Interviewer: The target is an anticodon-binding domain-containing protein from Rhodobacterales.

Target sequence: MAQMTAALVREQGVTFAVVIVKNHVVQSQQQSTATIRAVSASLGCPLVVLMGETNKQLRGNRSDVVRFVANLNPARLPWKKWTV

Starting binder: SEENLSEEELDRLYSDVLREAFRLIDNSDDPEAALREIARKYDELDRVAERHGDERRAEKVIDAIFKRLEKKIRRDEEWARLFDKYALKFFVVS

Structure prediction before any mutation:
Amino acid sequence: MAQMTAALVREQGVTFAVVIVKNHVVQSQQQSTATIRAVSASLGCPLVVLMGETNKQLRGNRSDVVRFVANLNPARLPWKKWTV
Amino acid sequence: SEENLSEEELDRLYSDVLREAFRLIDNSDDPEAALREIARKYDELDRVAERHGDERRAEKVIDAIFKRLEKKIRRDEEWARLFDKYALKFFVVS
């Protein structure tokens, strides 16, 4: 059974998800776009930031949210495991 | 994945991965198994890229495979359904 590590965050009225993914997902625009759609549907959260599990690279569907996450300490995010 | 590959070994690895992934997309009778195996090949490319600092070529191979997979999904309803069902499980999460 596969589990997705994600953190749902609410900041100044904006709710978004940060999701840990394999590195190749964030290295590819095509895969990032497809993955954001799938993750958004799975979590019921339209705003998504993907984070590569070791390279920590960020990709997301709203640039201001991506920049906000880039300035966060990932260790402080409320990570949870989600069954997919 | 090996510790250190020569340039010739890397070329062979990329060529083999591409050829095998295309064969799975084009010829497999079991799309779920094919998708799982393609995802394993992506994992191998991630390991190789990290070890050899070769992310650019690995990305090109991954994108070529994904482009072929998307073409298949557009033409084949069963592949589309299984990709939607398993993309997160096989390709995205560890």

None of these binders has been made or tested, so all structures and outcomes are predictions.

How does V92→I, in the binder's tail loop, fare?

Designer: It ranks far worse, so the starting design remains the incumbent. Valine rests against target V21 and T35 and forms a backbone hydrogen bond with target K22. Isoleucine's extra carbon may fit poorly there, but the variant has no reliable bound arrangement to inspect.

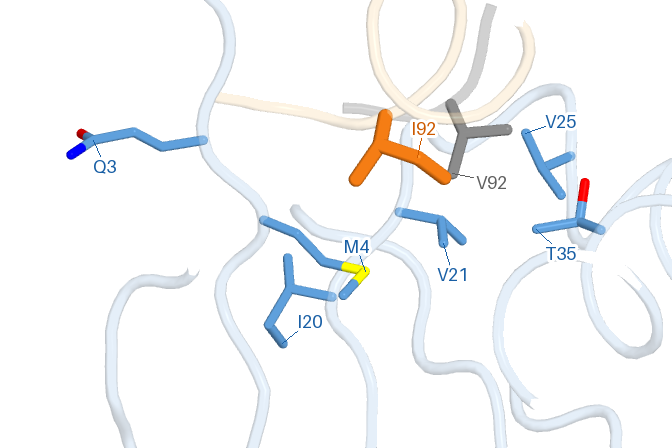
Binder V92→I near target M4, V21 and T35, with the old side chain gray, the new one orange and target residues blue. These views use one predicted model apiece and draw its polar contacts as dashes; the text counts only contacts that most of the models share.

Interviewer: What about D63→Y with F66→H, in binder helix 3?

Designer: This pair also ranks far worse. D63 hydrogen-bonds to target S28, while F66 lies against target Q30, Q31 and A34. One replacement adds bulk and the other polarity, but the variant cannot be placed with confidence, and neither can be singled out.

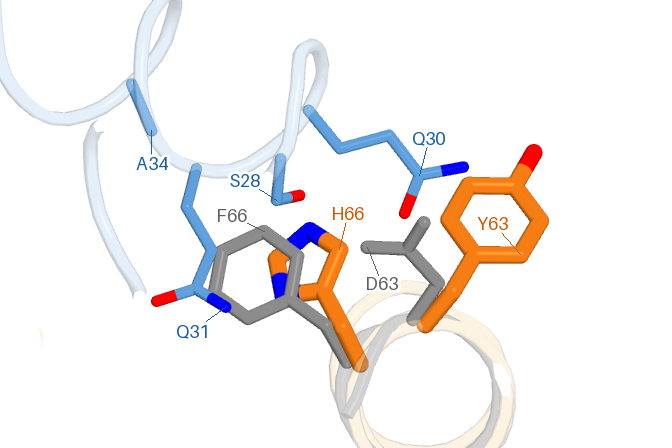
D63→Y and F66→H, overlaid on the earlier pose beside target S28, Q30, Q31 and A34.

Interviewer: And F66→Y alone?

Designer: Again the ranking is far worse. Tyrosine adds only a hydroxyl, which may be hard to accommodate against target Q30, Q31 and A34. That is an inference, since the variant's placement is uncertain.

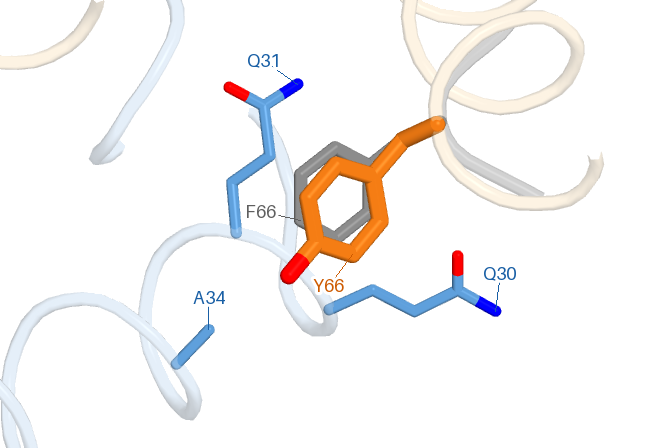
F66→Y beside target Q30, Q31 and A34.

Interviewer: Further along helix 3, what does E70→N do?

Designer: It ranks worse. Asparagine is shorter than glutamate and uncharged, but both only graze target Q30, so the contacts don't explain the drop.

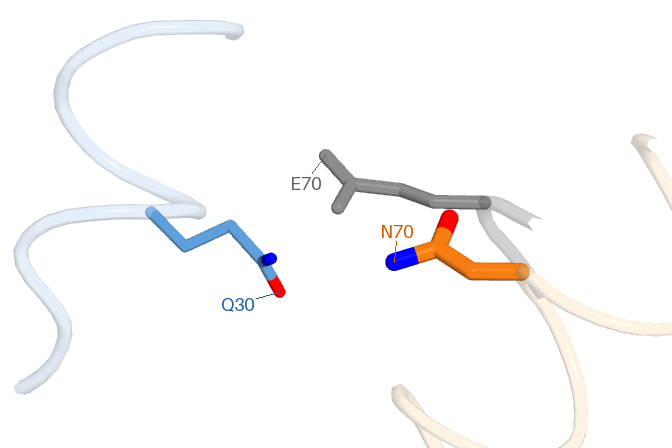
E70→N near target Q30.

Interviewer: Suppose the same helix takes E55→D and K67→D.

Designer: That variant ranks better and becomes the incumbent. Before and after, position 55 just brushes target Q27 and position 67 target Q30. Elsewhere, binder E50 gains a hydrogen bond to target T54. Shortening one acid and reversing the lysine's charge may adjust how the binder settles, but the credit belongs to the pair.

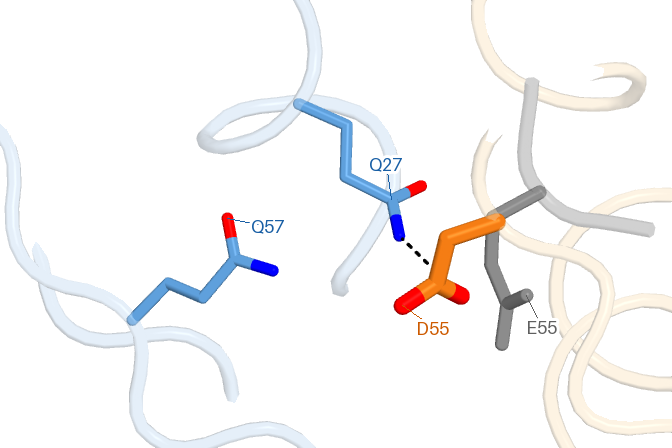
E55→D with target Q27 and Q57.

Interviewer: How about K85→R in binder helix 4?

Designer: Arginine ranks better and is carried forward. It keeps the positive charge, spread over a broader group. Neither side chain makes a lasting contact with the target, so the interface offers no explanation.

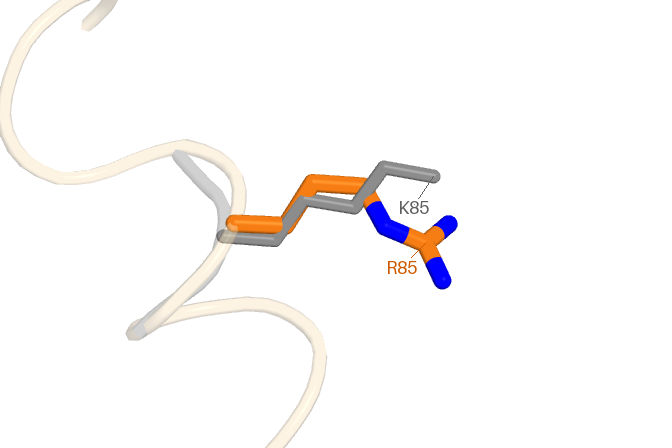
K85→R, with no target residue close enough to draw.

Interviewer: What happens with S94→P at the tip of the tail?

Designer: The variant ranks worse, so serine stays. Its hydrogen bond to target E53 gives way to proline packing against target Q3, with backbone hydrogen bonds to target T5 and K81. Binder F91 gains contacts, but binder D46 loses a hydrogen bond to target H24, and binder L88 and K89 leave target V84 and A2. The gains apparently don't cover the losses.

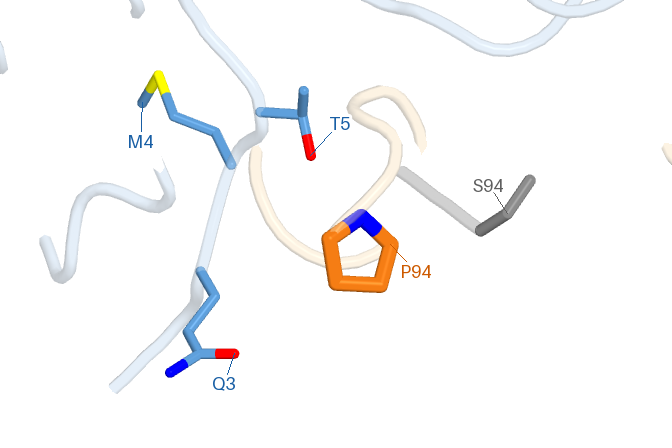
S94→P near target Q3, M4 and T5, with the old binder overlaid on the new pose.

Interviewer: And K89→L, in helix 4?

Designer: It ranks far worse. Leucine still touches target A2 and adds a backbone hydrogen bond to target K22, but the binder shifts. In its helix 2, Y42 loses a hydrogen bond to target Q31 and D46 comes away from target H24. Trading a flexible, charged side chain for a branched hydrocarbon seems to have effects well beyond its neighbours.

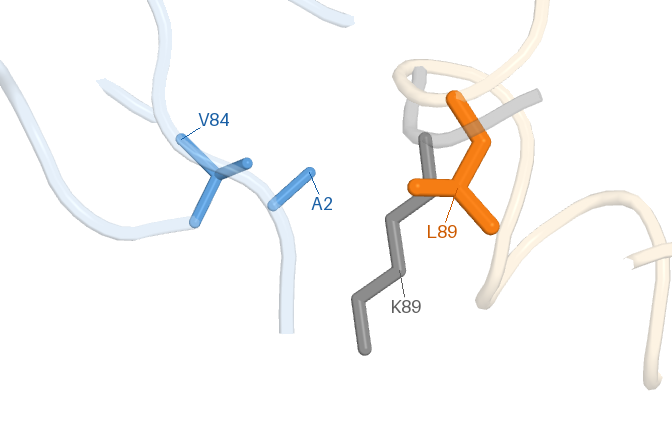
K89→L beside target A2 and V84.

Interviewer: Where does A87→V, in the same helix, land?

Designer: It ranks better, and valine joins the incumbent. Alanine has no consistent target contact, whereas valine's two extra methyl groups reach target T35. Binder F83 and L88 also pick up target A34 and V39, and binder F91 trades a backbone hydrogen bond to target H24 for one to K22. Closer packing along the target helix plausibly outweighs the contacts lost by binder D46 and K89.

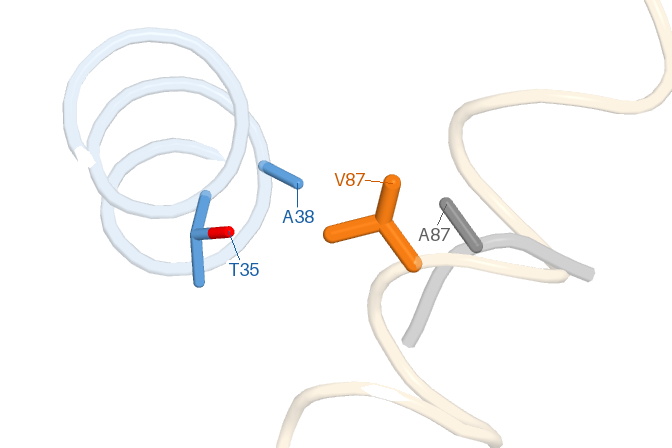
A87→V beside target T35 and A38.

Interviewer: What does F66→M do in helix 3?

Designer: Methionine ranks far worse here. The phenylalanine ring covers target Q30, Q31 and A34, while the slender replacement keeps only Q30. New polar contacts appear elsewhere, but binder Y42 loses its hydrogen bond to target Q31, and the salt bridge to target K22 passes from binder D43 to D46. This incumbent seems to depend on the ring's broad surface.

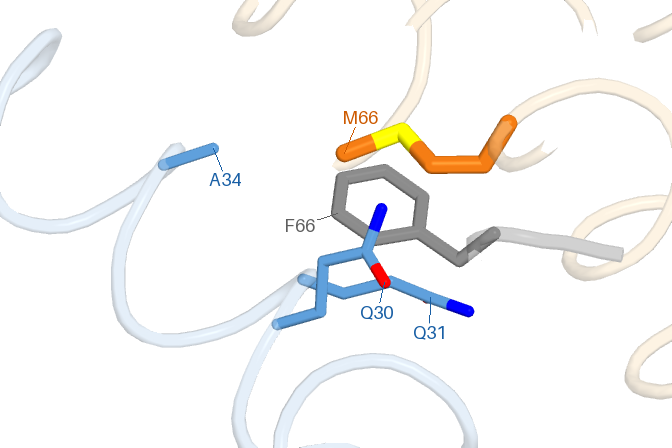
F66→M with target Q30, Q31 and A34.

Interviewer: Over in binder helix 2, what about D43→S?

Designer: The result is a far worse ranking. Aspartate forms a salt bridge with target K22, whereas short, neutral serine finds no stable partner. Binder D46 also loses contacts with target N23 and H24. Losing the charge pair is the likely cost, and new hydrogen bonds from helix 3 to target Q30 and Q31 don't make up for it.

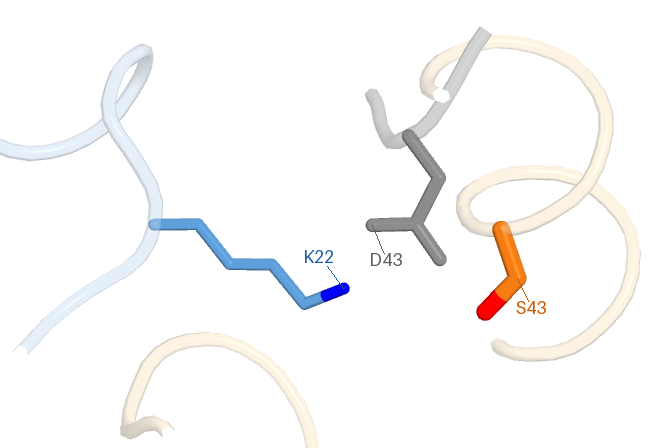
D43→S near target K22.

Interviewer: And E59→A, in helix 3?

Designer: Alanine ranks better and is kept. Glutamate lies against target Q27, which alanine hardly reaches. No new contact explains the gain, though a small, helix-favoring residue may cost less than holding a long, charged one at the interface.

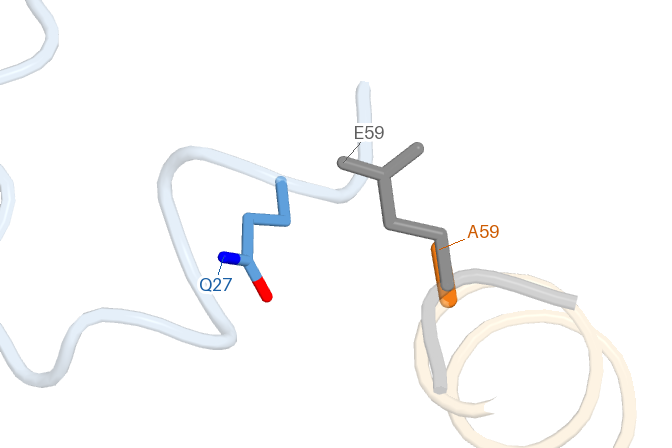
E59→A near target Q27.

Interviewer: What if F66→M comes together with V93→P in the tail?

Designer: Together they rank better, and both enter the incumbent. Methionine gives up the ring's packing and only skims target Q30. Proline keeps valine's packing against target I20, V21, K22 and E53, although the backbone hydrogen bonds to target T5 and I20 disappear. In binder helix 2, D46 now leans on target K22 and E50 engages target T54, while Y42 leaves target H24 and Q31.

Proline restricts the backbone and may hold the tail in a useful shape. But it has no variant of its own, and the incumbent has gained A59 since F66→M appeared alone, so the cause of the reversal stays open.

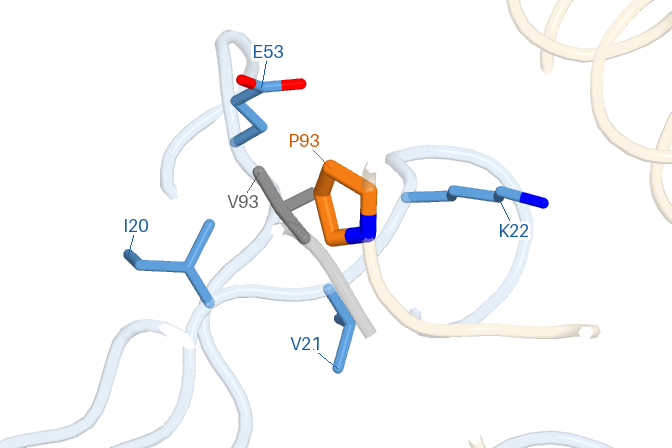
V93→P among target I20, V21, K22 and E53.

Interviewer: How do I62→V in helix 3 and V92→L in the tail compare?

Designer: They rank about level with the incumbent, which stays. The smaller residue at 62 still meets target H24 and Q31, and the larger one at 92 still meets target M4. Binder A58 gains target H24 as P93 loses target K22. Position 92 has different neighbours than at the start, which may be why leucine is tolerated where isoleucine was not.

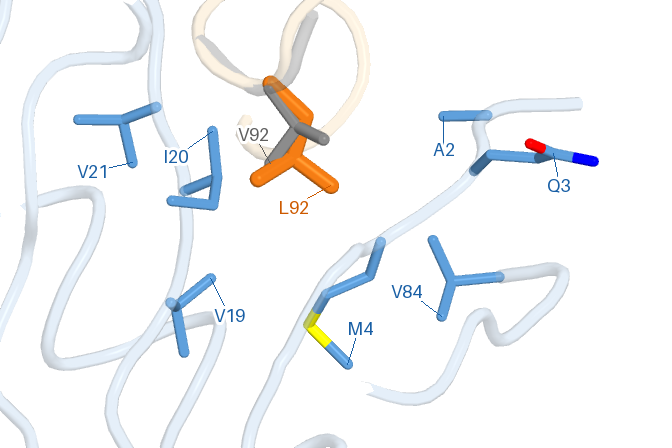
V92→L near target M4, V19, I20 and V21.

Interviewer: What comes of D63→S in helix 3?

Designer: It ranks far worse. Aspartate now hydrogen-bonds to both target S28 and Q31, and serine holds neither, probably because it is too short. Binder V87 also slips off target A38, and a new hydrogen bond from binder E70 to target Q30 doesn't compensate.

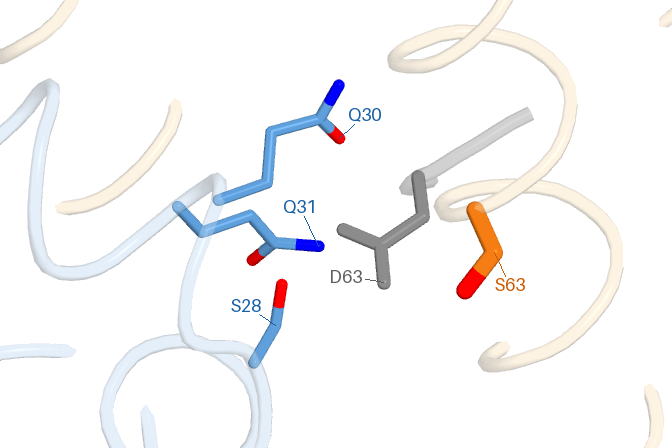
D63→S beside target S28, Q30 and Q31.

Interviewer: And D84→E with K89→L, in helix 4?

Designer: That combination ranks far worse. Neither acid at 84 engages the target steadily, and position 89 remains on the fringe, near target A2 and K22. Binder D46 and D55 gain contacts with target H24 and N23, but binder V87 loses target A34 and A38, which may be the greater cost. Leucine is the suspect, given its result alone, though this pair doesn't isolate it.

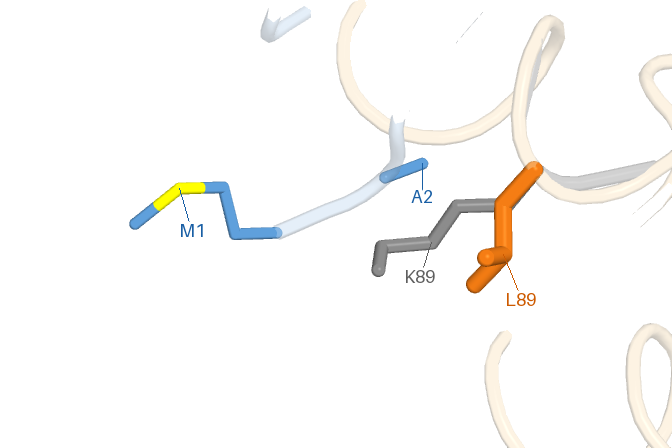
K89→L near target M1 and A2.

Interviewer: How does D63→L fare?

Designer: Far worse than the incumbent, with no dependable placement on the target. Leucine resembles aspartate in shape, but its side chain cannot hydrogen-bond to target S28 or Q31. Alongside the serine and tyrosine variants, this suggests the site wants a compact carboxylate.

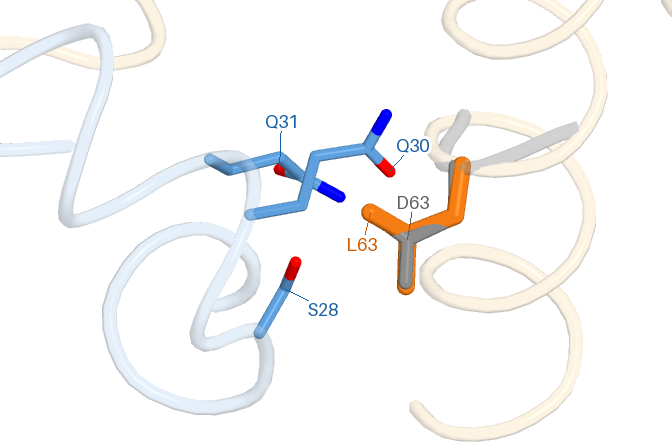
D63→L, overlaid on the earlier pose beside target S28, Q30 and Q31.

Interviewer: One helical turn along, what about D67→S?

Designer: The ranking is essentially unchanged, and aspartate stays. Its hydrogen bond to target Q30 fades to a glancing touch with serine. That bond seems to add little, perhaps because water can substitute for it.

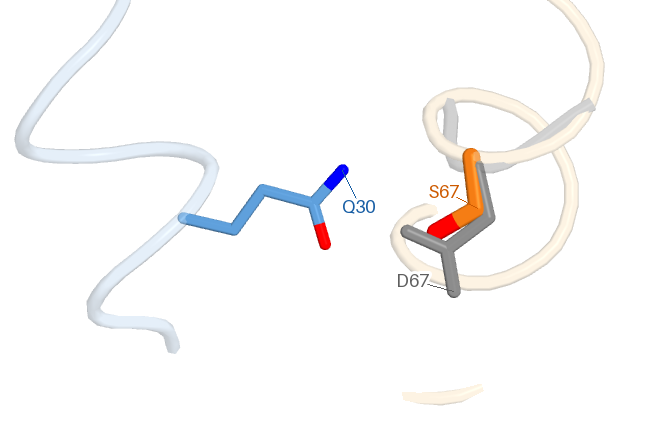
D67→S near target Q30.

Interviewer: And E50→D in helix 2?

Designer: It is roughly a tie, so the incumbent keeps glutamate. Both acids touch and hydrogen-bond to target T54. The shorter aspartate adds a hydrogen bond to target N23 and avoids the close approach to negatively charged target E53, yet these apparent benefits don't show in the ranking.

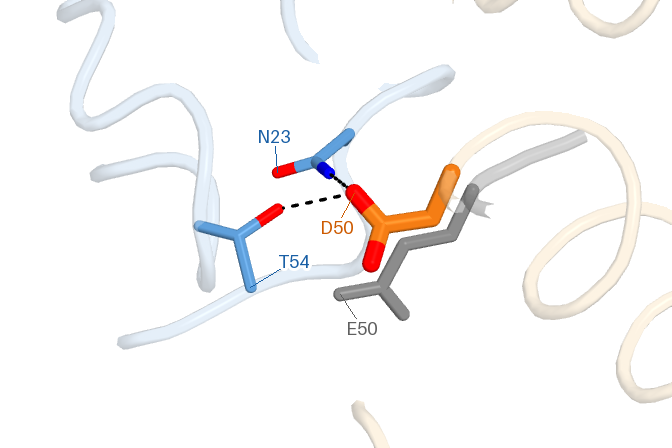
E50→D beside target N23 and T54.

Interviewer: Which design is best overall?

Designer: The incumbent carrying E55→D, E59→A, F66→M, K67→D, K85→R, A87→V and V93→P. It ranks far better than the start, and its interface is predicted with confidence.

Final binder: SEENLSEEELDRLYSDVLREAFRLIDNSDDPEAALREIARKYDELDRVAERHGDDRRAAKVIDAIMDRLEKKIRRDEEWARLFDRYVLKFFVPS

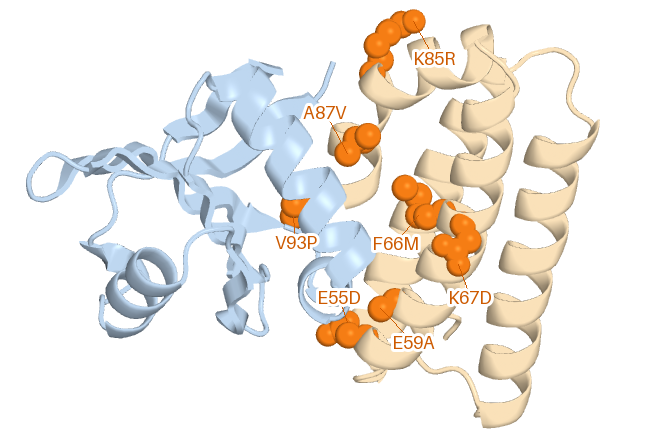
The final complex, with the target pale blue, the binder pale orange and side chains that differ from the start as orange spheres.

Interviewer: What does this target want from a binder?

Designer: The predictions favor two acidic anchors on the binder: D43, paired with target K22, and D63, hydrogen-bonded to target S28 and Q31. Nearby they favor a small residue at 59, with a branched hydrophobic one at 62 against target H24 and Q31.

They also favor nonpolar packing from helix 4 and the tail. Binder V87 and L88 cover target A34, A38 and V84. Binder F91 sets its ring against target H24, V25, Q31 and T35, while its backbone and that of F90 bond to target K22. Binder V92 meets target M4, and binder P93 lies along target I20 to K22.

The replacements to avoid are those that remove either anchor or put leucine at binder position 89. V92→I, E70→N and S94→P are also disfavored in the designs where they appear. Binder position 66 depends on context, with methionine favored only in the variant that also brings P93. There is more freedom at binder positions 50 and 67, where gaining or losing a hydrogen bond leaves predicted binding about the same.